Biochemist: The target is a STAS domain-containing protein from Sporomusaceae: MSILVKSDFEQVHINIGGDVCQEHIEFLKNKMLDHLQYGYRRIVLNLNAVGSCHAHALAMLSYVQYRMLTCDGELIIEDEQGIMEELVQA

The starting binder is a nanobody, numbered sequentially: QVQLVESGGGLVQAGGSLRLSCAASGSISRGILMGWYRQAPGKERELVAAIDSVFNIPYYADSVKGRFTISRDNAKNTVYLQMNSLKPEDTAVYYCAAFSFRTNETYWGQGTQVTVSS

Backbone model:
Amino acid sequence: MSILVKSDFEQVHINIGGDVCQEHIEFLKNKMLDHLQYGYRRIVLNLNAVGSCHAHALAMLSYVQYRMLTCDGELIIEDEQGIMEELVQA
Amino acid sequence: QVQLVESGGGLVQAGGSLRLSCAASGSISRGILMGWYRQAPGKERELVAAIDSVFNIPYYADSVKGRFTISRDNAKNTVYLQMNSLKPEDTAVYYCAAFSFRTNETYWGQGTQVTVSS
Repeated sequence: MSILVKSDFEQVHINIGGDVCQEHIEFLKNKMLDHLQYGYRRIVLNLNAVGSCHAHALAMLSYVQYRMLTCDGELIIEDEQGIMEELVQA
Repeated sequence: QVQLVESGGGLVQAGGSLRLSCAASGSISRGILMGWYRQAPGKERELVAAIDSVFNIPYYADSVKGRFTISRDNAKNTVYLQMNSLKPEDTAVYYCAAFSFRTNETYWGQGTQVTVSS
């Protein structure tokens, strides 16, 4: 798993590449929650370069979305390949 | 498009119970987070409970933990909120909401009034 983080004045962009395995999920969760704690209220997670993704990533993203919503923030998923939709159907 | 329809609100005495339902229609796919917000007059809306569509993991605001239970019937695209031990401070309009990772959109219901008398 590769990760690139870019912040601008209003939001954080997190670009993930490669495979998201079970052992990466806690790290990715904490990365997003750290930005929320710092004060960002919009996180854009780009999954367009992800090849495969462990199913527990869905539960993790749901939790992060819940945490964002409690702070009136938003988690935006960019997923043109439809990796998340495929996980739901699998 | 997607529609969310709430039902089950009403007037109840303190200590009583109500069960809210939220039926979703349209193209809501799996992989979304559904939940309930509430808004009392003159207050900001607050998230009360949420549940994911994959593992049905529930999340609760501290103010309702132990009293409210959220559940989901994925086959019917319906979310329920069982509200027990109701207090006057639970009085609010309750809104169903759905958050889609696929579209990055938030869908809202029209709201259902819950009134708890002392």

Structural biologist: All the structures and binding effects we discuss are computed predictions rather than laboratory measurements.

Biochemist: If the starting binder, our incumbent, acquires F55→P, which way does binding move?

Structural biologist: Downward, by prediction. In CDR2, F55 rests against the target's H56 and A59, whereas proline only grazes A59. The binder's R30 also loses its hydrogen bond to the backbone of target V88.

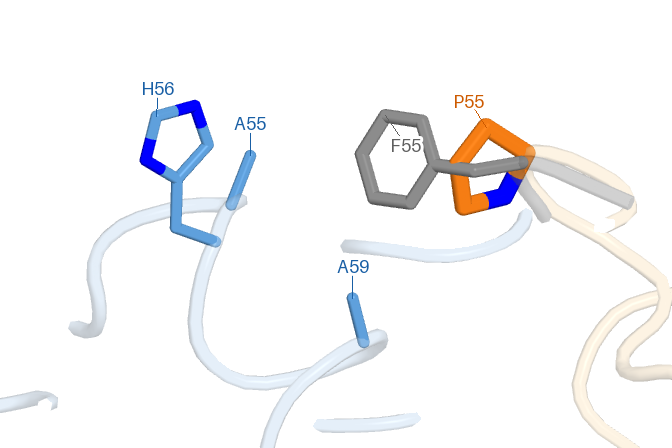
F55→P beside target A55, H56 and A59, with the old side chain gray, the new one orange and target residues blue. Throughout, dashed lines are the polar contacts of just the one model drawn; the discussion ignores those that don't recur across predictions.

Biochemist: Is the F55→I variant going to bind worse?

Structural biologist: Yes, it is predicted to. Isoleucine keeps target A59 but misses H56. Both replacements give up that histidine, so the aromatic ring's reach probably matters.

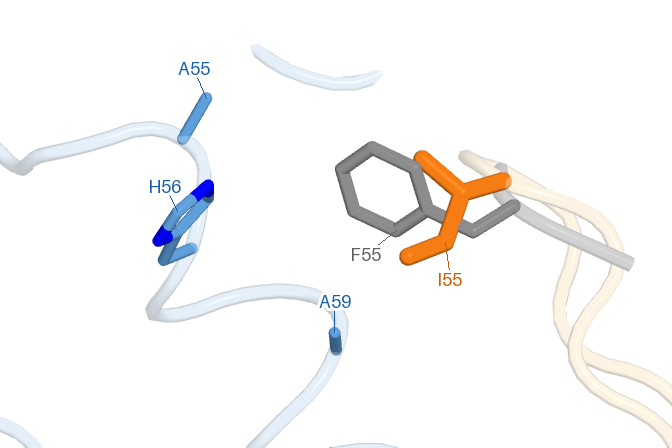
F55→I near target A55, H56 and A59.

Biochemist: A colleague thinks A50→N binds more poorly than the incumbent. Is that true?

Structural biologist: The prediction agrees, by a wide margin. A50 in CDR2 lies against the target's Y66, and asparagine leaves no reliable binding pose. A larger, polar group may not fit beside that ring.

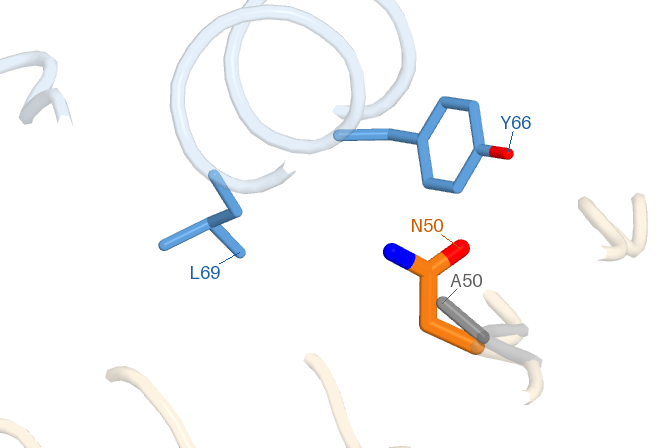
A50→N overlaid on the incumbent's pose, near target Y66 and L69.

Biochemist: What does N104→Y do to binding strength?

Structural biologist: Predicted strength falls sharply. N104 in CDR3 touches the target's strand at I76 and I77 and hydrogen-bonds to the I77 backbone. Tyrosine gives no dependable pose, perhaps because its ring cannot substitute for a compact amide along a strand edge.

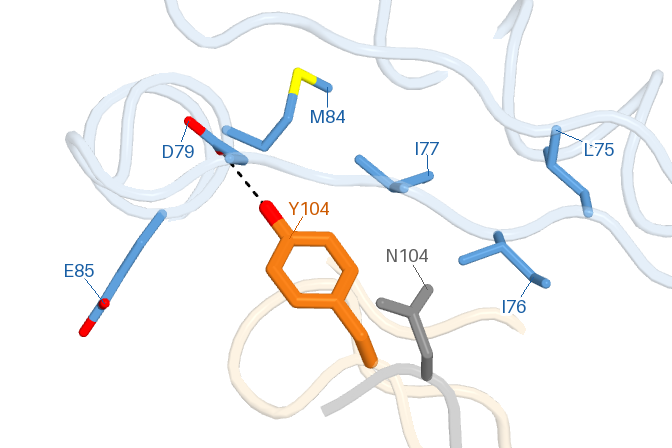
N104→Y near target L75, I76 and I77.

Biochemist: How does Y59→F + N104→F affect affinity?

Structural biologist: Computed affinity drops steeply, and the pose becomes uncertain. Y59 in CDR2 normally meets the target's Y63 and Y66. The previous trial casts suspicion on the ring at 104, but this pair cannot separate the effects.

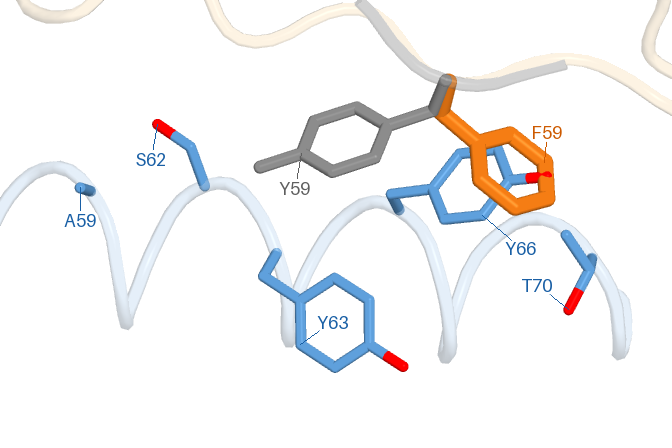
Y59→F overlaid on the incumbent's pose, near target Y63 and Y66.

Biochemist: Is R30→G + N104→R harmful or helpful?

Structural biologist: Very harmful in the model, which finds no convincing pose. Glycine removes the CDR1 side chain that touches and hydrogen-bonds to target V88, while arginine puts a long, charged group where the amide meets the target's strand. Either could be responsible.

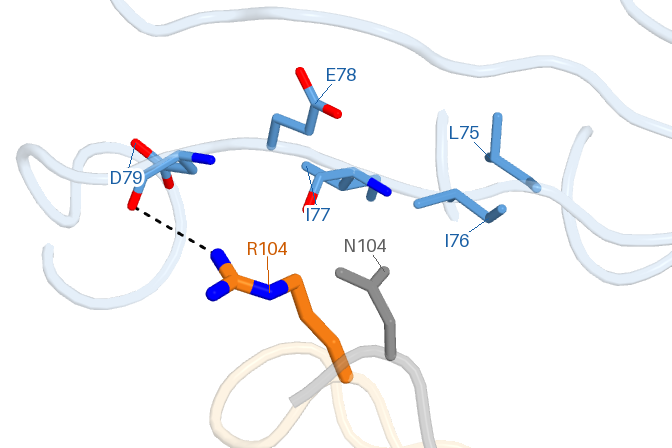
N104→R near target L75, I76 and I77.

Biochemist: Suppose the incumbent acquires F101→L + R102→L. Where does binding go?

Structural biologist: Upward, the prediction says, making this the new incumbent. In CDR3, L101 keeps phenylalanine's contacts with target L61 and I77 and adds Q65 and M84. L102 keeps arginine's contact with target E85 and adds M84 and V88. The binder's Y60 loses its backbone hydrogen bond to target Y66. The leucines plausibly suit this largely hydrophobic patch, though neither earns the credit alone.

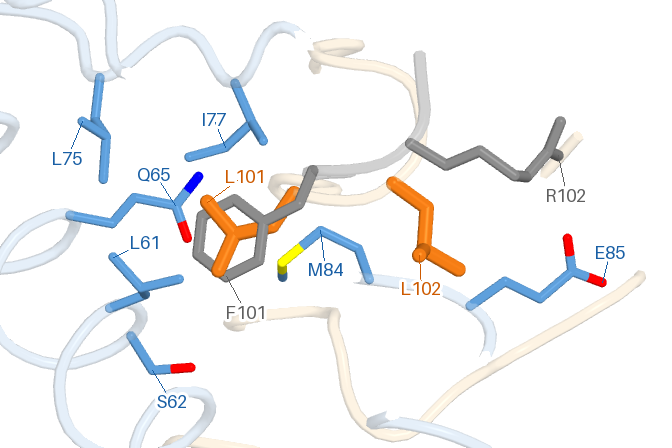
F101→L + R102→L among target L61, Q65, I77, M84 and E85.

Biochemist: Will G31→K + L101→N bind worse?

Structural biologist: Yes, far worse by prediction. G31 in CDR1 skims target L58 and V88, and lysine finds no stable partner. N101 keeps target I77 and hydrogen-bonds to the L75 backbone, but loses L61, Q65 and M84. Lost hydrophobic packing may be the cost, although lysine could contribute.

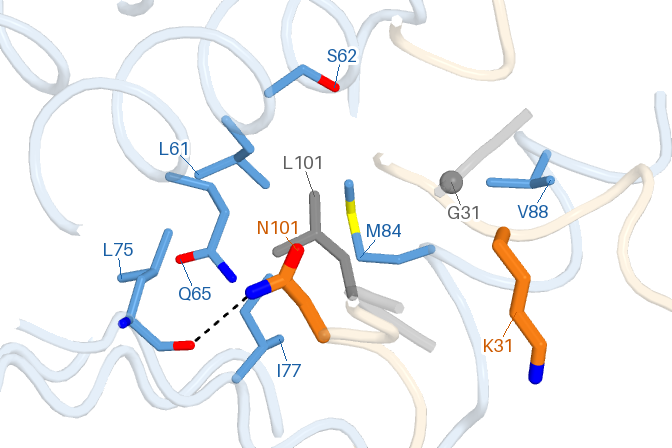
G31→K + L101→N near target L61, L75, I77 and V88.

Biochemist: My colleague expects V54→G + Y59→F to weaken binding. Do you agree?

Structural biologist: No, modelled binding is comparable, and the incumbent stays. In CDR2, glycine gives up valine's contact with target L58, while F59 still meets Y63 and Y66. The binder's R30 picks up L58 and its D52 hydrogen-bonds to target S62, which may compensate.

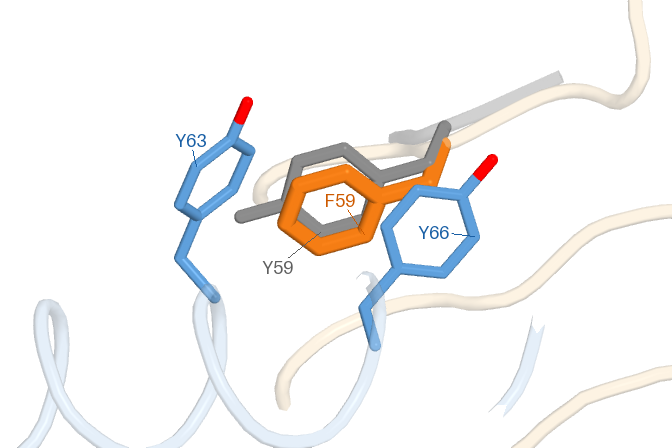
Y59→F beside target Y63 and Y66.

Biochemist: What is the impact of F99→I on binding strength?

Structural biologist: Predicted strength increases, so it is carried forward. Both side chains at this CDR3 position touch target L69, and the differences lie elsewhere. The backbones of binder S100 and Y60 gain hydrogen bonds to target Q65 and Y66 respectively, and binder F55 regains target H56, while binder N104 loses its I76 contact and its bond to I77. The smaller residue may let the loop settle differently.

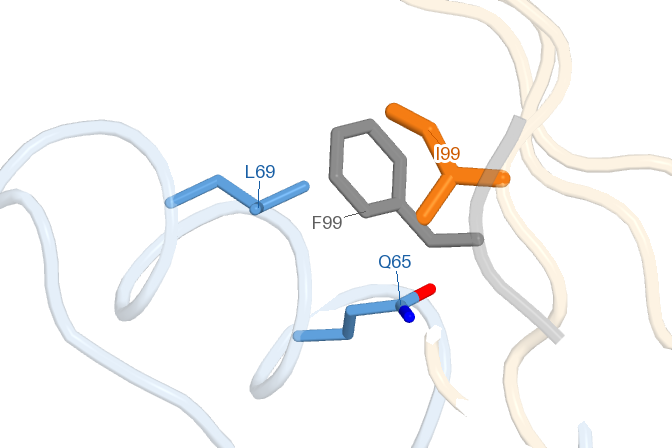
F99→I near target Q65 and L69.

Biochemist: How would you evaluate L101→I for affinity?

Structural biologist: Expected affinity decreases greatly. Leucine now touches target L61, Q65 and I77, but isoleucine keeps only Q65, and binder S100 loses its hydrogen bond. These residues are isomers, so shape is the likely issue: isoleucine branches closer to the backbone.

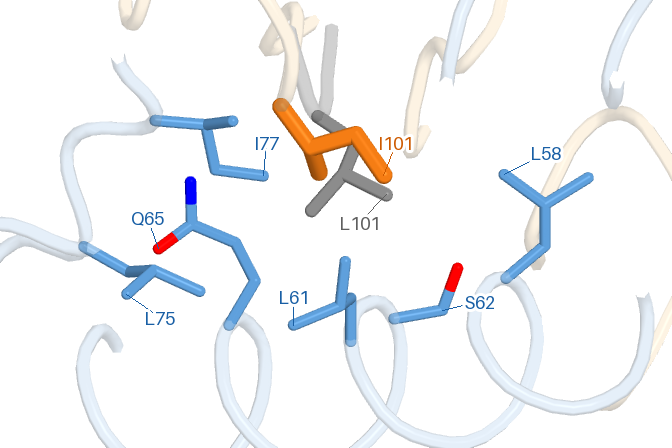
L101→I near target L61, Q65 and I77.

Biochemist: Does L101→V harm or help the complex?

Structural biologist: It is predicted to harm it badly. Valine touches target L61 and S62, and its backbone hydrogen-bonds to Q65, but it misses I77. It is probably too short to span the gap from helix to strand.

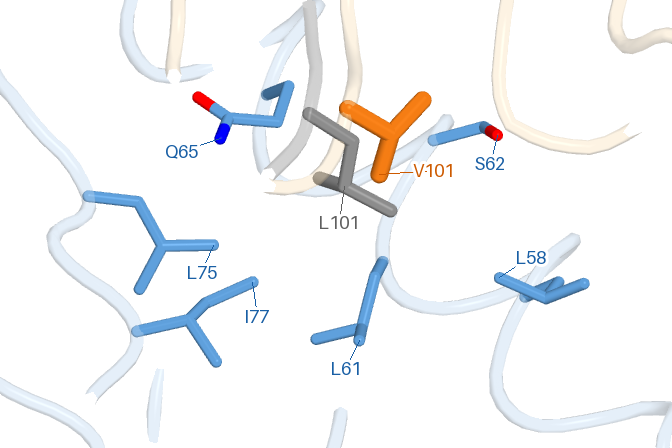
L101→V near target L61, S62, Q65 and I77.

Biochemist: If the incumbent takes L102→F, which way does binding move?

Structural biologist: Far downward, by prediction. Phenylalanine keeps target M84 and E85 and adds V88, which leucine does not reach in this incumbent. Yet binder S100 and N104 both lose hydrogen bonds to target Q65, suggesting that the ring displaces the loop.

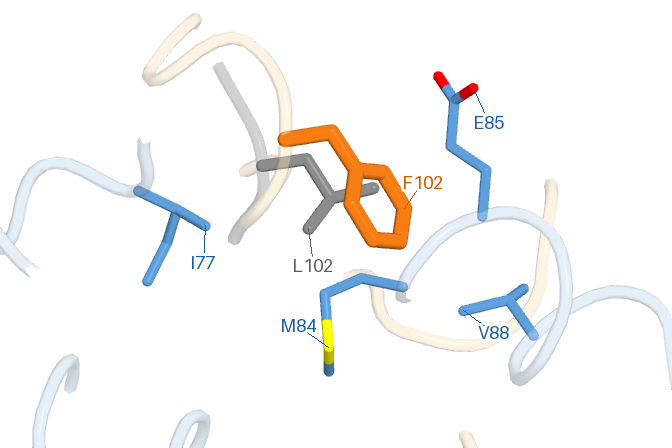
L102→F beside target M84, E85 and V88.

Biochemist: Is the L101→H variant going to bind worse?

Structural biologist: Yes, much worse in the model. Histidine touches target I77 and M84 but abandons L61 and Q65. The pose shifts, separating binder R30 from target V88 and A90, and binder A50 from target Y66. A flat, polar ring seems ill suited to this site.

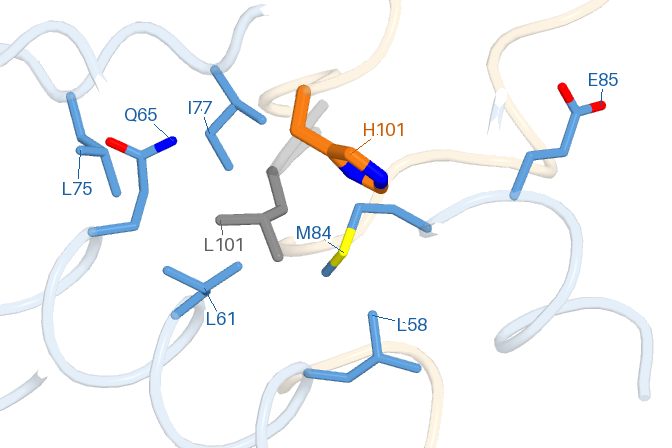
L101→H near target L61, Q65, I77 and M84.

Biochemist: My colleague thinks R30→G + N104→R also weakens the present incumbent. Is that so?

Structural biologist: It is predicted to, severely, again leaving no trustworthy pose. Here R30 touches target V88 and hydrogen-bonds to the backbones of L87 and A90, while N104 bonds to target Q65 and the L75 backbone. The pair removes both side chains, so blame remains unassigned.

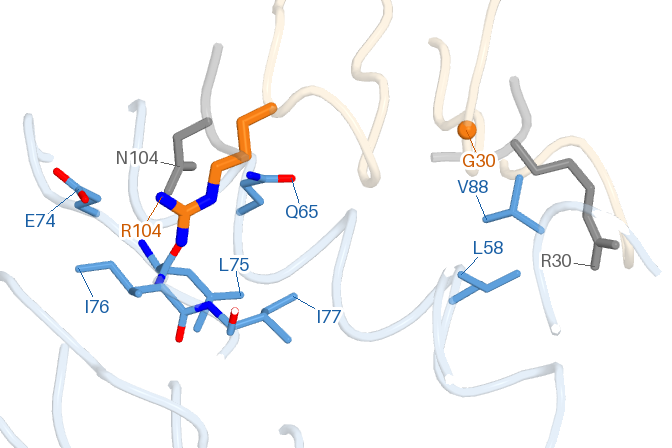
R30→G + N104→R near target Q65, L75, I77 and V88.

Biochemist: What impact does Y59→N have on binding strength?

Structural biologist: Computed strength rises, and this becomes the incumbent. Asparagine touches target Y63 and Y66 just as tyrosine does. A ring is evidently unnecessary here, but the contacts do not explain the gain.

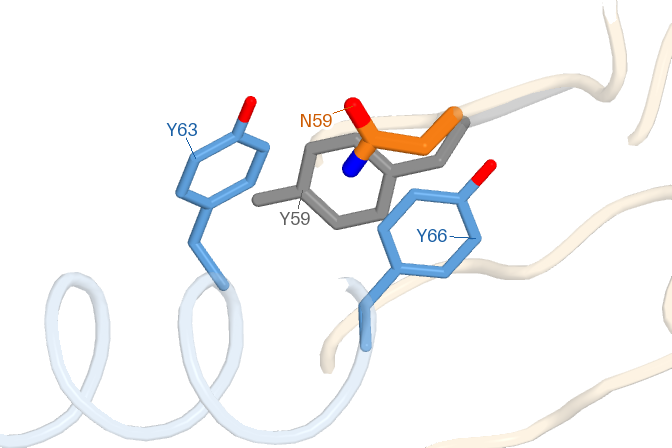
Y59→N beside target Y63 and Y66.

Biochemist: What is the effect of L101→F on affinity?

Structural biologist: Predicted affinity falls a long way. Restoring phenylalanine keeps target Q65 but loses L61 and I77. Binder S100 loses its bond to Q65, and binder L102 leaves target M84. In this background, leucine itself clearly matters to the prediction.

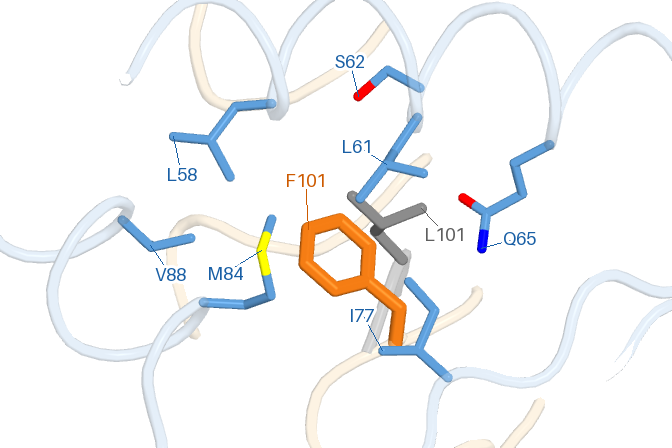
L101→F near target L61, Q65, I77 and M84.

Biochemist: Which design is best overall?

Structural biologist: The one carrying Y59→N + F99→I + F101→L + R102→L, predicted to bind far better than the start, with a confidently modelled interface: QVQLVESGGGLVQAGGSLRLSCAASGSISRGILMGWYRQAPGKERELVAAIDSVFNIPNYADSVKGRFTISRDNAKNTVYLQMNSLKPEDTAVYYCAAISLLTNETYWGQGTQVTVSS

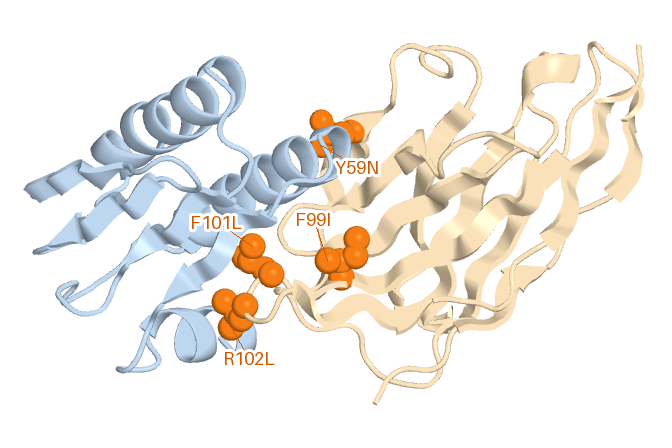
The final complex, with the target pale blue, the binder pale orange and the changed side chains as orange spheres.

Biochemist: What does this target want from a binder?

Structural biologist: The predictions favor aliphatic side chains of particular shapes in CDR3: isoleucine at 99 against target L69, leucine at 101 between target L61, Q65 and I77, and leucine at 102 against target M84, E85 and V88. Avoid rings, polar groups and branching near the backbone at 101, and phenylalanine at 102.

Around that core, they favor keeping the compact amide of binder N104, which, like the S100 backbone, hydrogen-bonds to target Q65. Every variant with a larger residue at 104 fares badly. In CDR2, they prefer alanine to asparagine at 50 beside target Y66, phenylalanine to proline or isoleucine at 55 against target H56 and A59, and asparagine to tyrosine at 59. Binder R30, bonded to the target's C-terminal backbone, looks worth keeping too, though no trial tests it alone.